# Fitting an antibody to an acidic site on a BppU domain protein

How can an antibody hold a surface crowded with carboxylates? Acidic side chains are well solvated in water, and covering them is costly unless the binder supplies charges or hydrogen bonds in return. This site, on the BppU N-terminal domain-containing protein of Megasphaera elsdenii, combines acidic loops with tyrosine-bearing strands.

Target sequence: MAKIKQTTPTHDFVVPQGEDFIFQLKLYTGDNTGKQPLNITGYQFRCEVREEAGDDSPAMTADCHIVNNVSGIVEIHFKADDSDTLELDGTYYGELSQYTYDVFEVDSDGLEKRILCGYLYVSPSVSNR

Starting antibody Fv: VH: QVQLVQSGAELKKPGSSVKVSCKASGYTFTGHSMNWVKQAPGQGLEWIGRIRPRSGRTHYNQDFKDKATLTVDKSTNTAYMELSSLRSEDTAVYYCARTVGPTLSDWGQGTLVTVSS VL: DIQMTQSPSTLSASVGDRVTITCKASENIELFLSWYQQKPGKAPKLLIYGADKLETGVPSRFSGSGSGTDFTLTISSLQPDDFATYYCGQSIFPPATFGQGTKVEVK

This is the structural model for those sequences.
């Protein structure tokens, strides 16, 4: 049997609970030679956060917003109000609670591809909003 | 100080069920997952699952998903584990343990469950 | 699942000896490794968390080191109270998993 390796890029984040946490992805075409910004006109993006990958429903869903379709820039936003609802394993800043996330793109033809995945480590906050 | 006080030893017949309690004190009960761990006689530690006290959401070790049911009572700060369809291989000491960050930091004293025909 | 493998399974030692126990994870667990001590009839007791951080009240003769997949617990000068079984474990990457244990016994 052939082994198929996971090739989605990975990145882990540490975020304070109750903070609006925003990051951008810049998407490209092609290989290392001659790669260009990807035109993502007509694309859609989805980012779900789960405690475990097999959970029936996400713990939260991030907002995904195309910032520049010609330059391939999409913004992922973990909203403060959503992260405030996450259950944690600590009350002190250094007591991190692990969540998992991925980002899917849906191209203009409706084809779906996972483009980023990783862990979201949530730090307890003293101040509630 | 954190304390996890478990219910007493149980002697059970095969086919019956048992519910073990773990009463927590000294911390914010809803701020930490509660875990359950099995230790068969002379054996190591085997994680059964965990429960999020605020929501009641559970995650189980695949080996125990048809054996164990985890619940909490937030009004009494008590976690429960029910074992169903008891068999002799379920004879073990069962521990509750509180998660702090990435670690099972505080452990109950253990509850011996003996299943004999 | 992340498998945790301890070595040795049993270790005979005398008071005053330097004791070293190793733990290997089947996958990278960064620094998310804990060490526990268990005496007969007692619950496991957390000694070390985050690979090298001493839990409150644990004697300084205990130390931990390592990262990634290879970890070590060291007792610099074994005391009579230290004869016990030791477990490594990780609980951040479900399912939580433990090493098979290392029994440290009187030589």
């Amino acid at each position: 049997m052939a082994k198929i390796k996971q090739t989605t890029p990975t990145h882990d984040f540490v975020v304070p609970q109750g903070e609006d946490f925003i990051f951008q992805l810049k998407l490209y075409t092609g290989d290392n030679t001659g790669k260009q910004p990807l035109n993502i006109t007509g694309y859609q993006f989805r980012c779900e956060v789960r405690e475990e990958a097999g959970d029936d429903s996400p713990a939260m869903t991030a907002d995904c917003h195309i910032v520049n379709n010609v330059s391939g820039i999409v913004e992922i936003h973990f909203k403060a109000d959503d992260s405030d609802t996450l259950e944690l394993d600590g009350t002190y800043y250094g007591e991190l609670s692990q969540y998992t996330y991925d980002v899917f793109e849906v191209d203009s033809d409706g084809l779906e591809k996972r483009i980023l995945c990783g862990y979201l480590y949530v730090s307890p906050s003293v101040s509630n909003r | 100080q954190v304390q996890l006080v478990q219910s007493g030893a149980e002697l059970k017949k095969p086919g019956s069920s048992v519910k073990v309690s773990c009463k927590a004190s000294g911390y914010t009960f809803t701020g930490h997952s509660m875990n359950w761990v099995k230790q068969a006689p002379g054996q190591g530690l085997e994680w059964i699952g965990r429960i999020r006290p605020r929501s009641g959401r559970t995650h189980y070790n695949q080996d125990f998903k048809d054996k164990a049911t985890l619940t909490v009572d937030k009004s009494t700060n008590t976690a429960y584990m029910e074992l169903s369809s008891l068999r002799s291989e379920d004879t073990a000491v069962y521990y509750c343990a509180r998660t702090v960050g990435p670690t099972l930091s505080d452990w109950g004293q253990g509850t011996l469950v003996t299943v004999s025909s | 699942d992340i498998q945790m493998t301890q070595s040795p399974s049993t270790l005979s030692a005398s008071v005053g000896d330097r004791v070293t126990i190793t733990c290997k994870a089947s996958e990278n667990i960064e620094l998310f490794l804990s060490w526990y001590q268990q005496k007969p009839g007692k619950a496991p007791k957390l000694l070390i968390y985050g690979a090298d951080k001493l839990e409150t009240g644990v004697p300084s003769r205990f130390s931990g080191s390592g990262s990634g997949t290879d970890f070590t617990l060291t007792i610099s000068s074994l005391q009579p109270d230290d004869f016990a079984t030791y477990y490594c474990g990780q609980s951040i990457f479900p399912p939580a998993t433990f090493g098979q244990g290392t029994k440290v016994e009187v030589k």

All structures here are predicted, and every effect on binding is computed from those models rather than measured. Antibody residues are marked heavy or light and numbered sequentially along each chain, not by an antibody scheme.

## The heavy chain and the acidic loops

Trial 1. What does heavy R50->W, in CDR-H2, do to the starting design?

Result: It is predicted to weaken binding greatly. The arginine forms salt bridges with target E51 and E52, whereas the tryptophan variant cannot be placed reliably on the target. A bulky, neutral ring probably leaves those carboxylates without a counter-charge. The starting design remains the running best.

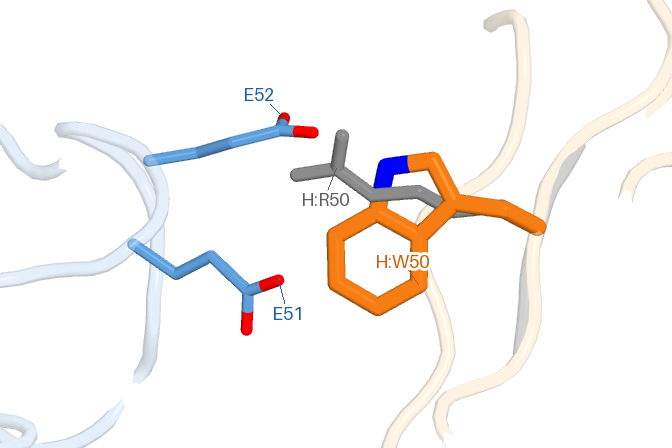
Heavy R50->W laid onto the earlier design's pose, with the old side chain gray, the new one orange, and target E51 and E52 blue. The close-ups each come from a single predicted structure, whose polar contacts are dashed; the description keeps to bonds found in a majority of the models.

Trial 2. How does heavy G31->D, in CDR-H1, fare?

Result: The variant is predicted to bind better and becomes the running best. The aspartate keeps the glycine's backbone-to-backbone hydrogen bond with target G90 and also rests against target T91. That added packing may outweigh the cost of bringing negative charge to an acidic site.

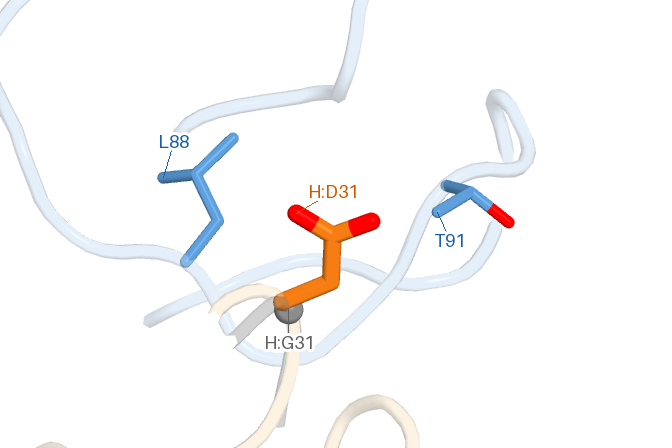
Heavy G31->D with target L88 and T91.

Trial 3. What follows from heavy S33->G, in the same loop?

Result: The substitution is predicted to be neutral and is not kept. The backbone still bonds to target D89, but the serine's side-chain hydrogen bond to it disappears, as does the salt bridge from heavy R50 to target E52. The contacts do not explain why these losses are tolerated.

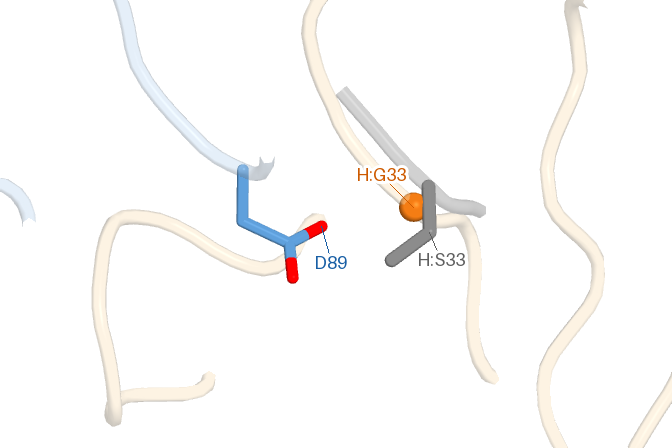
Heavy S33->G with target D89.

Trial 4. What happens when heavy R57->N, in CDR-H2, accompanies heavy V100->R, in CDR-H3?

Result: Together they are predicted to boost binding, and both enter the running best. Heavy position 57 only grazes target E51 with either side chain. At heavy position 100, valine lies against target E95, and arginine keeps that contact while adding a salt bridge. The new charge pair is the likelier cause, although neither substitution is tested alone.

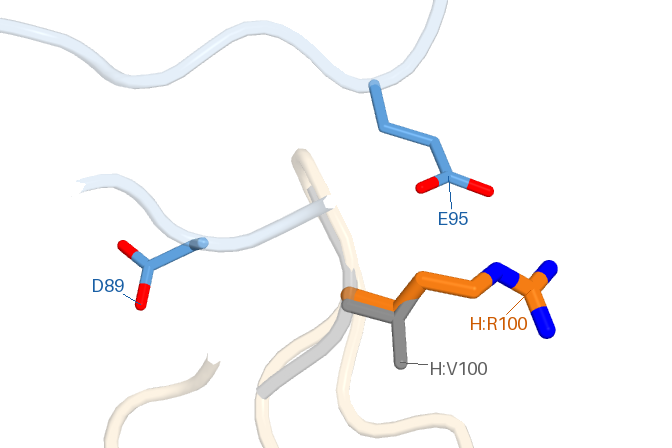
Heavy V100->R with target D89 and E95.

Trial 5. What is the joint effect of heavy R52->F and heavy H59->K, both in CDR-H2?

Result: The pair is predicted to be strongly deleterious and is discarded. Heavy R52 forms salt bridges with target E51 and D89, touches target E87 and hydrogen-bonds to the backbone of target L88. Heavy H59 lies against target E51 and E52 and hydrogen-bonds to target D55. The variant yields no dependable model of the complex. Phenylalanine cannot replace the arginine's polar contacts, but the lysine may share the blame.

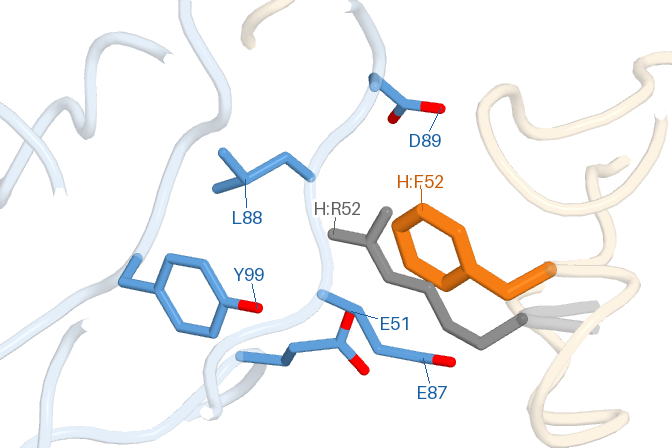
Heavy R52->F with target E51, E87, L88, D89 and Y99.

## CDR-L3 and the target strands

Trial 6. How does light I92->V affect the design?

Result: Predicted binding is essentially unchanged, so isoleucine stays. It contacts target Q98 and Y121, while the shorter valine reaches only Q98. The contact with target Y121 seems dispensable here, perhaps because light F32 also covers that ring.

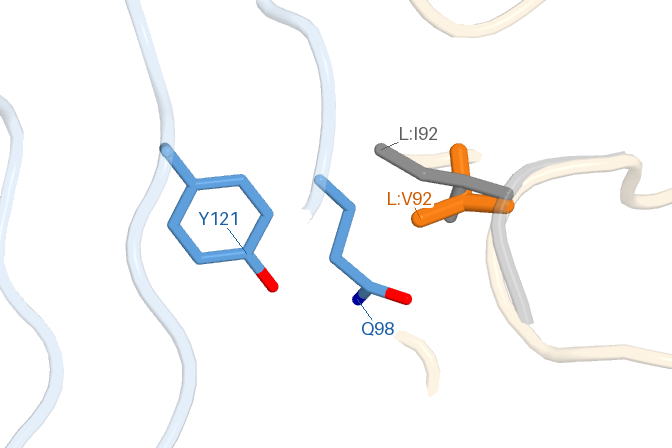
Light I92->V with target Q98 and Y121.

Trial 7. What about light F93->W, next door?

Result: This variant is predicted to bind worse and is set aside. Phenylalanine sits against target Q98 and Y119. Tryptophan keeps the packing with Y119 and hydrogen-bonds to it, but loses Q98. The new bond apparently does not repay the altered fit of the larger ring.

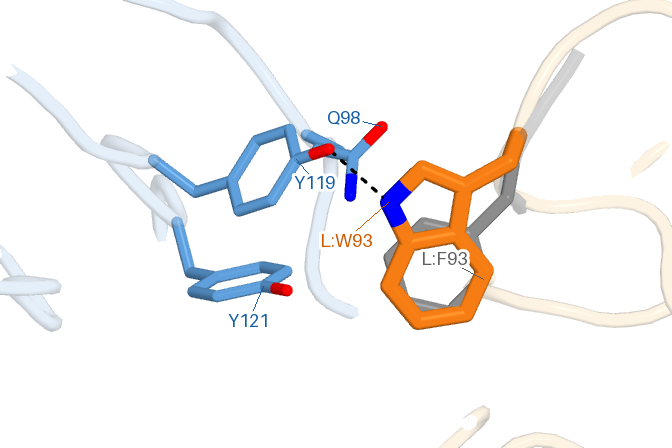
Light F93->W with target Q98, Y119 and Y121.

## Around target G90 and E95

Trial 8. What does heavy R100->W do in CDR-H3?

Result: It is predicted to diminish binding sharply, and arginine is retained. Tryptophan cannot reproduce the salt bridge with target E95, and the variant's placement is uncertain. Since uncharged valine is accommodated here in earlier designs, the ring's bulk probably matters as well as the lost charge.

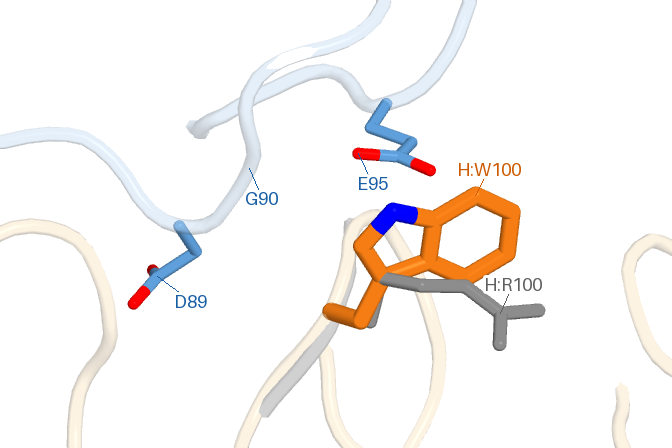
Heavy R100->W laid onto the earlier design's pose, with target D89, G90 and E95.

Trial 9. How does the design respond to heavy H32->R, in CDR-H1?

Result: It is predicted to bind far worse, so histidine stays. The histidine nestles against target G90, while the arginine variant gives no trustworthy pose from which to read a cause. A long side chain may disturb the close backbone contacts on either side, even though its charge complements the site.

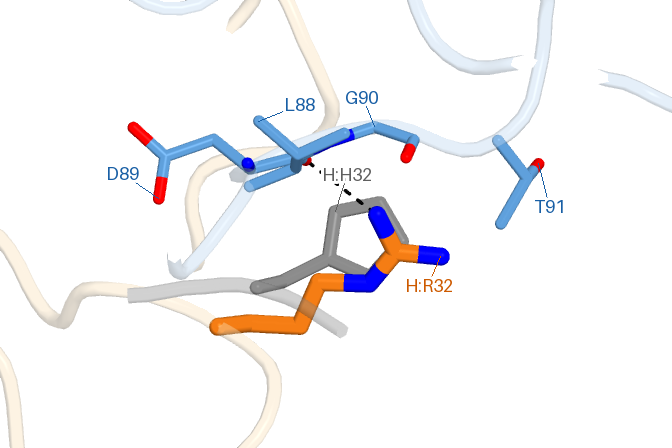
Heavy H32->R with target L88, D89, G90 and T91.

## Beside target Q98 and Y119

Trial 10. What is the effect of light F93->V, in CDR-L3?

Result: The substitution is predicted to weaken binding severely and is dropped. Valine only brushes target Q98 and Y119, where phenylalanine packs. Heavy H59 also loses its contact with target E51 and its hydrogen bond to target D55. Taken with the tryptophan result, this suggests that a phenyl ring is the size that fits, and that it may help seat the heavy chain too.

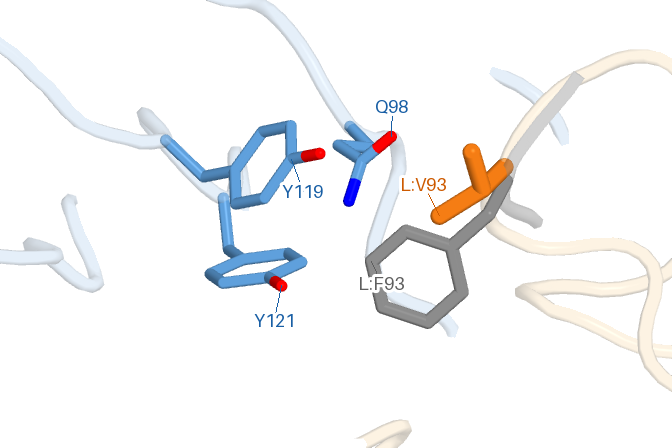
Light F93->V with target Q98, Y119 and Y121.

## Around target E87 and D89

Trial 11. What comes of heavy R54->K, in CDR-H2?

Result: The exchange is predicted to be neutral, leaving the running best unchanged. Lysine gives up the arginine's hydrogen bonds to the backbone of target T85 and L86. It still packs against target E87 and bonds to it through its own backbone, so those contacts appear to matter more.

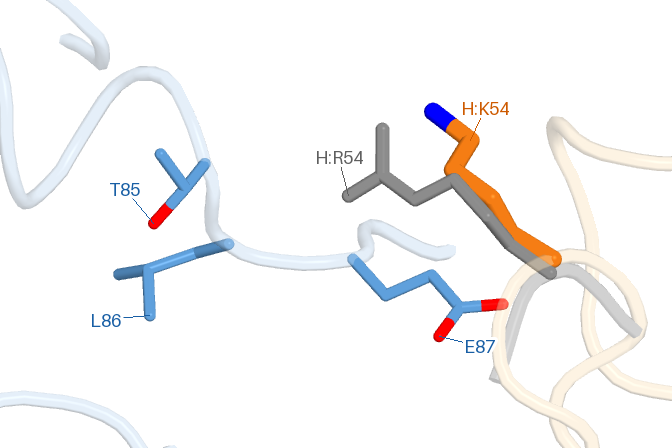
Heavy R54->K with target T85, L86 and E87.

Trial 12. How does heavy S33->G, in CDR-H1, fare in a design that now carries heavy N57 and R100?

Result: Here it is predicted to be beneficial, and it joins the running best. As in trial 3, the side-chain hydrogen bond to target D89 goes and the backbone bond remains. This time, however, heavy R50 keeps its salt bridge with target E52. Glycine may leave room for the arginines around target D89, but the contacts at heavy position 33 alone do not explain the gain.

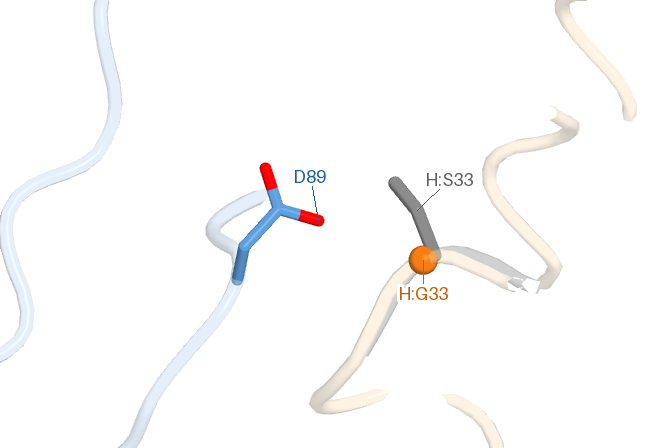
Heavy S33->G with target D89.

Trial 13. What does heavy R54->P do in CDR-H2?

Result: Proline is predicted to diminish binding and is not adopted. It still touches target E87 but loses the backbone hydrogen bond to it. New contacts from heavy H32 to target D89 and from heavy R52 to the backbone of target L88 do not compensate. Unlike arginine and lysine, proline has no backbone NH, which plausibly accounts for the difference.

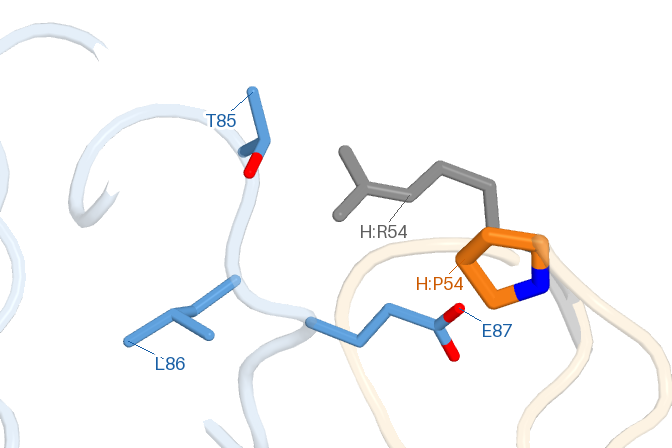
Heavy R54->P with target T85, L86 and E87.

Trial 14. What happens with heavy R52->M, in CDR-H2, plus light F32->S, in CDR-L1?

Result: The combination is predicted to be highly deleterious, and neither substitution is kept. In the running best, heavy R52 forms salt bridges with target E51 and D89 and hydrogen-bonds to target Y99, while light F32 leans on target Y121. The variant has no convincing bound arrangement. Methionine removes a charge and serine removes an aromatic surface, and their effects cannot be separated.

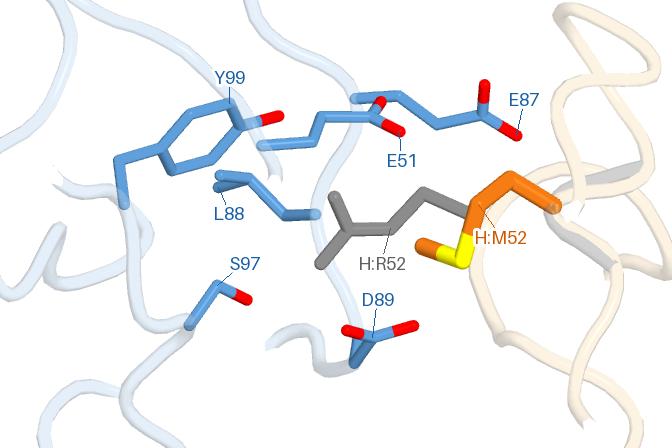
Heavy R52->M laid onto the earlier design's pose, with target E51, E87, L88, D89, S97 and Y99.

## The whole interface

The overall best design comes from trial 12 and carries heavy G31->D, S33->G, R57->N and V100->R, with the light chain unchanged. It is predicted to bind far better than the start, and its interface is modelled with confidence.

Final antibody Fv: VH: QVQLVQSGAELKKPGSSVKVSCKASGYTFTDHGMNWVKQAPGQGLEWIGRIRPRSGNTHYNQDFKDKATLTVDKSTNTAYMELSSLRSEDTAVYYCARTRGPTLSDWGQGTLVTVSS VL: DIQMTQSPSTLSASVGDRVTITCKASENIELFLSWYQQKPGKAPKLLIYGADKLETGVPSRFSGSGSGTDFTLTISSLQPDDFATYYCGQSIFPPATFGQGTKVEVK

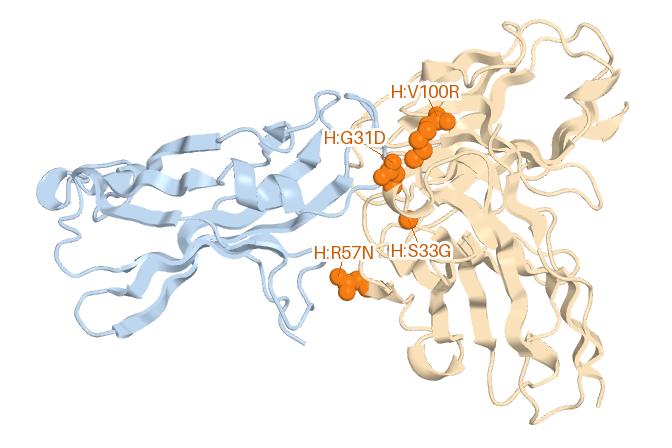
The final complex, with the target pale blue, the binder pale orange and side chains that differ from the start shown as orange spheres.

The predictions favor arginines placed directly against carboxylates: heavy R50 with target E52 and D89, heavy R52 with target E51 and D89, and heavy R100 with target E95. Every variant that replaces one of them with a hydrophobic residue is predicted to bind far worse, although heavy R52 is only changed alongside another position.

Along target E87 to T91, they favor a close fit with backbone hydrogen bonds. This means heavy D31 and H32, glycine at heavy position 33 when heavy N57 and R100 are present, and arginine or lysine at heavy position 54. On the strands, they favor phenylalanine at light position 93, with either isoleucine or valine at light position 92.

The predictions argue against tryptophan at heavy positions 50 and 100, arginine at heavy position 32, proline at heavy position 54, and either the larger tryptophan or the smaller valine at light position 93.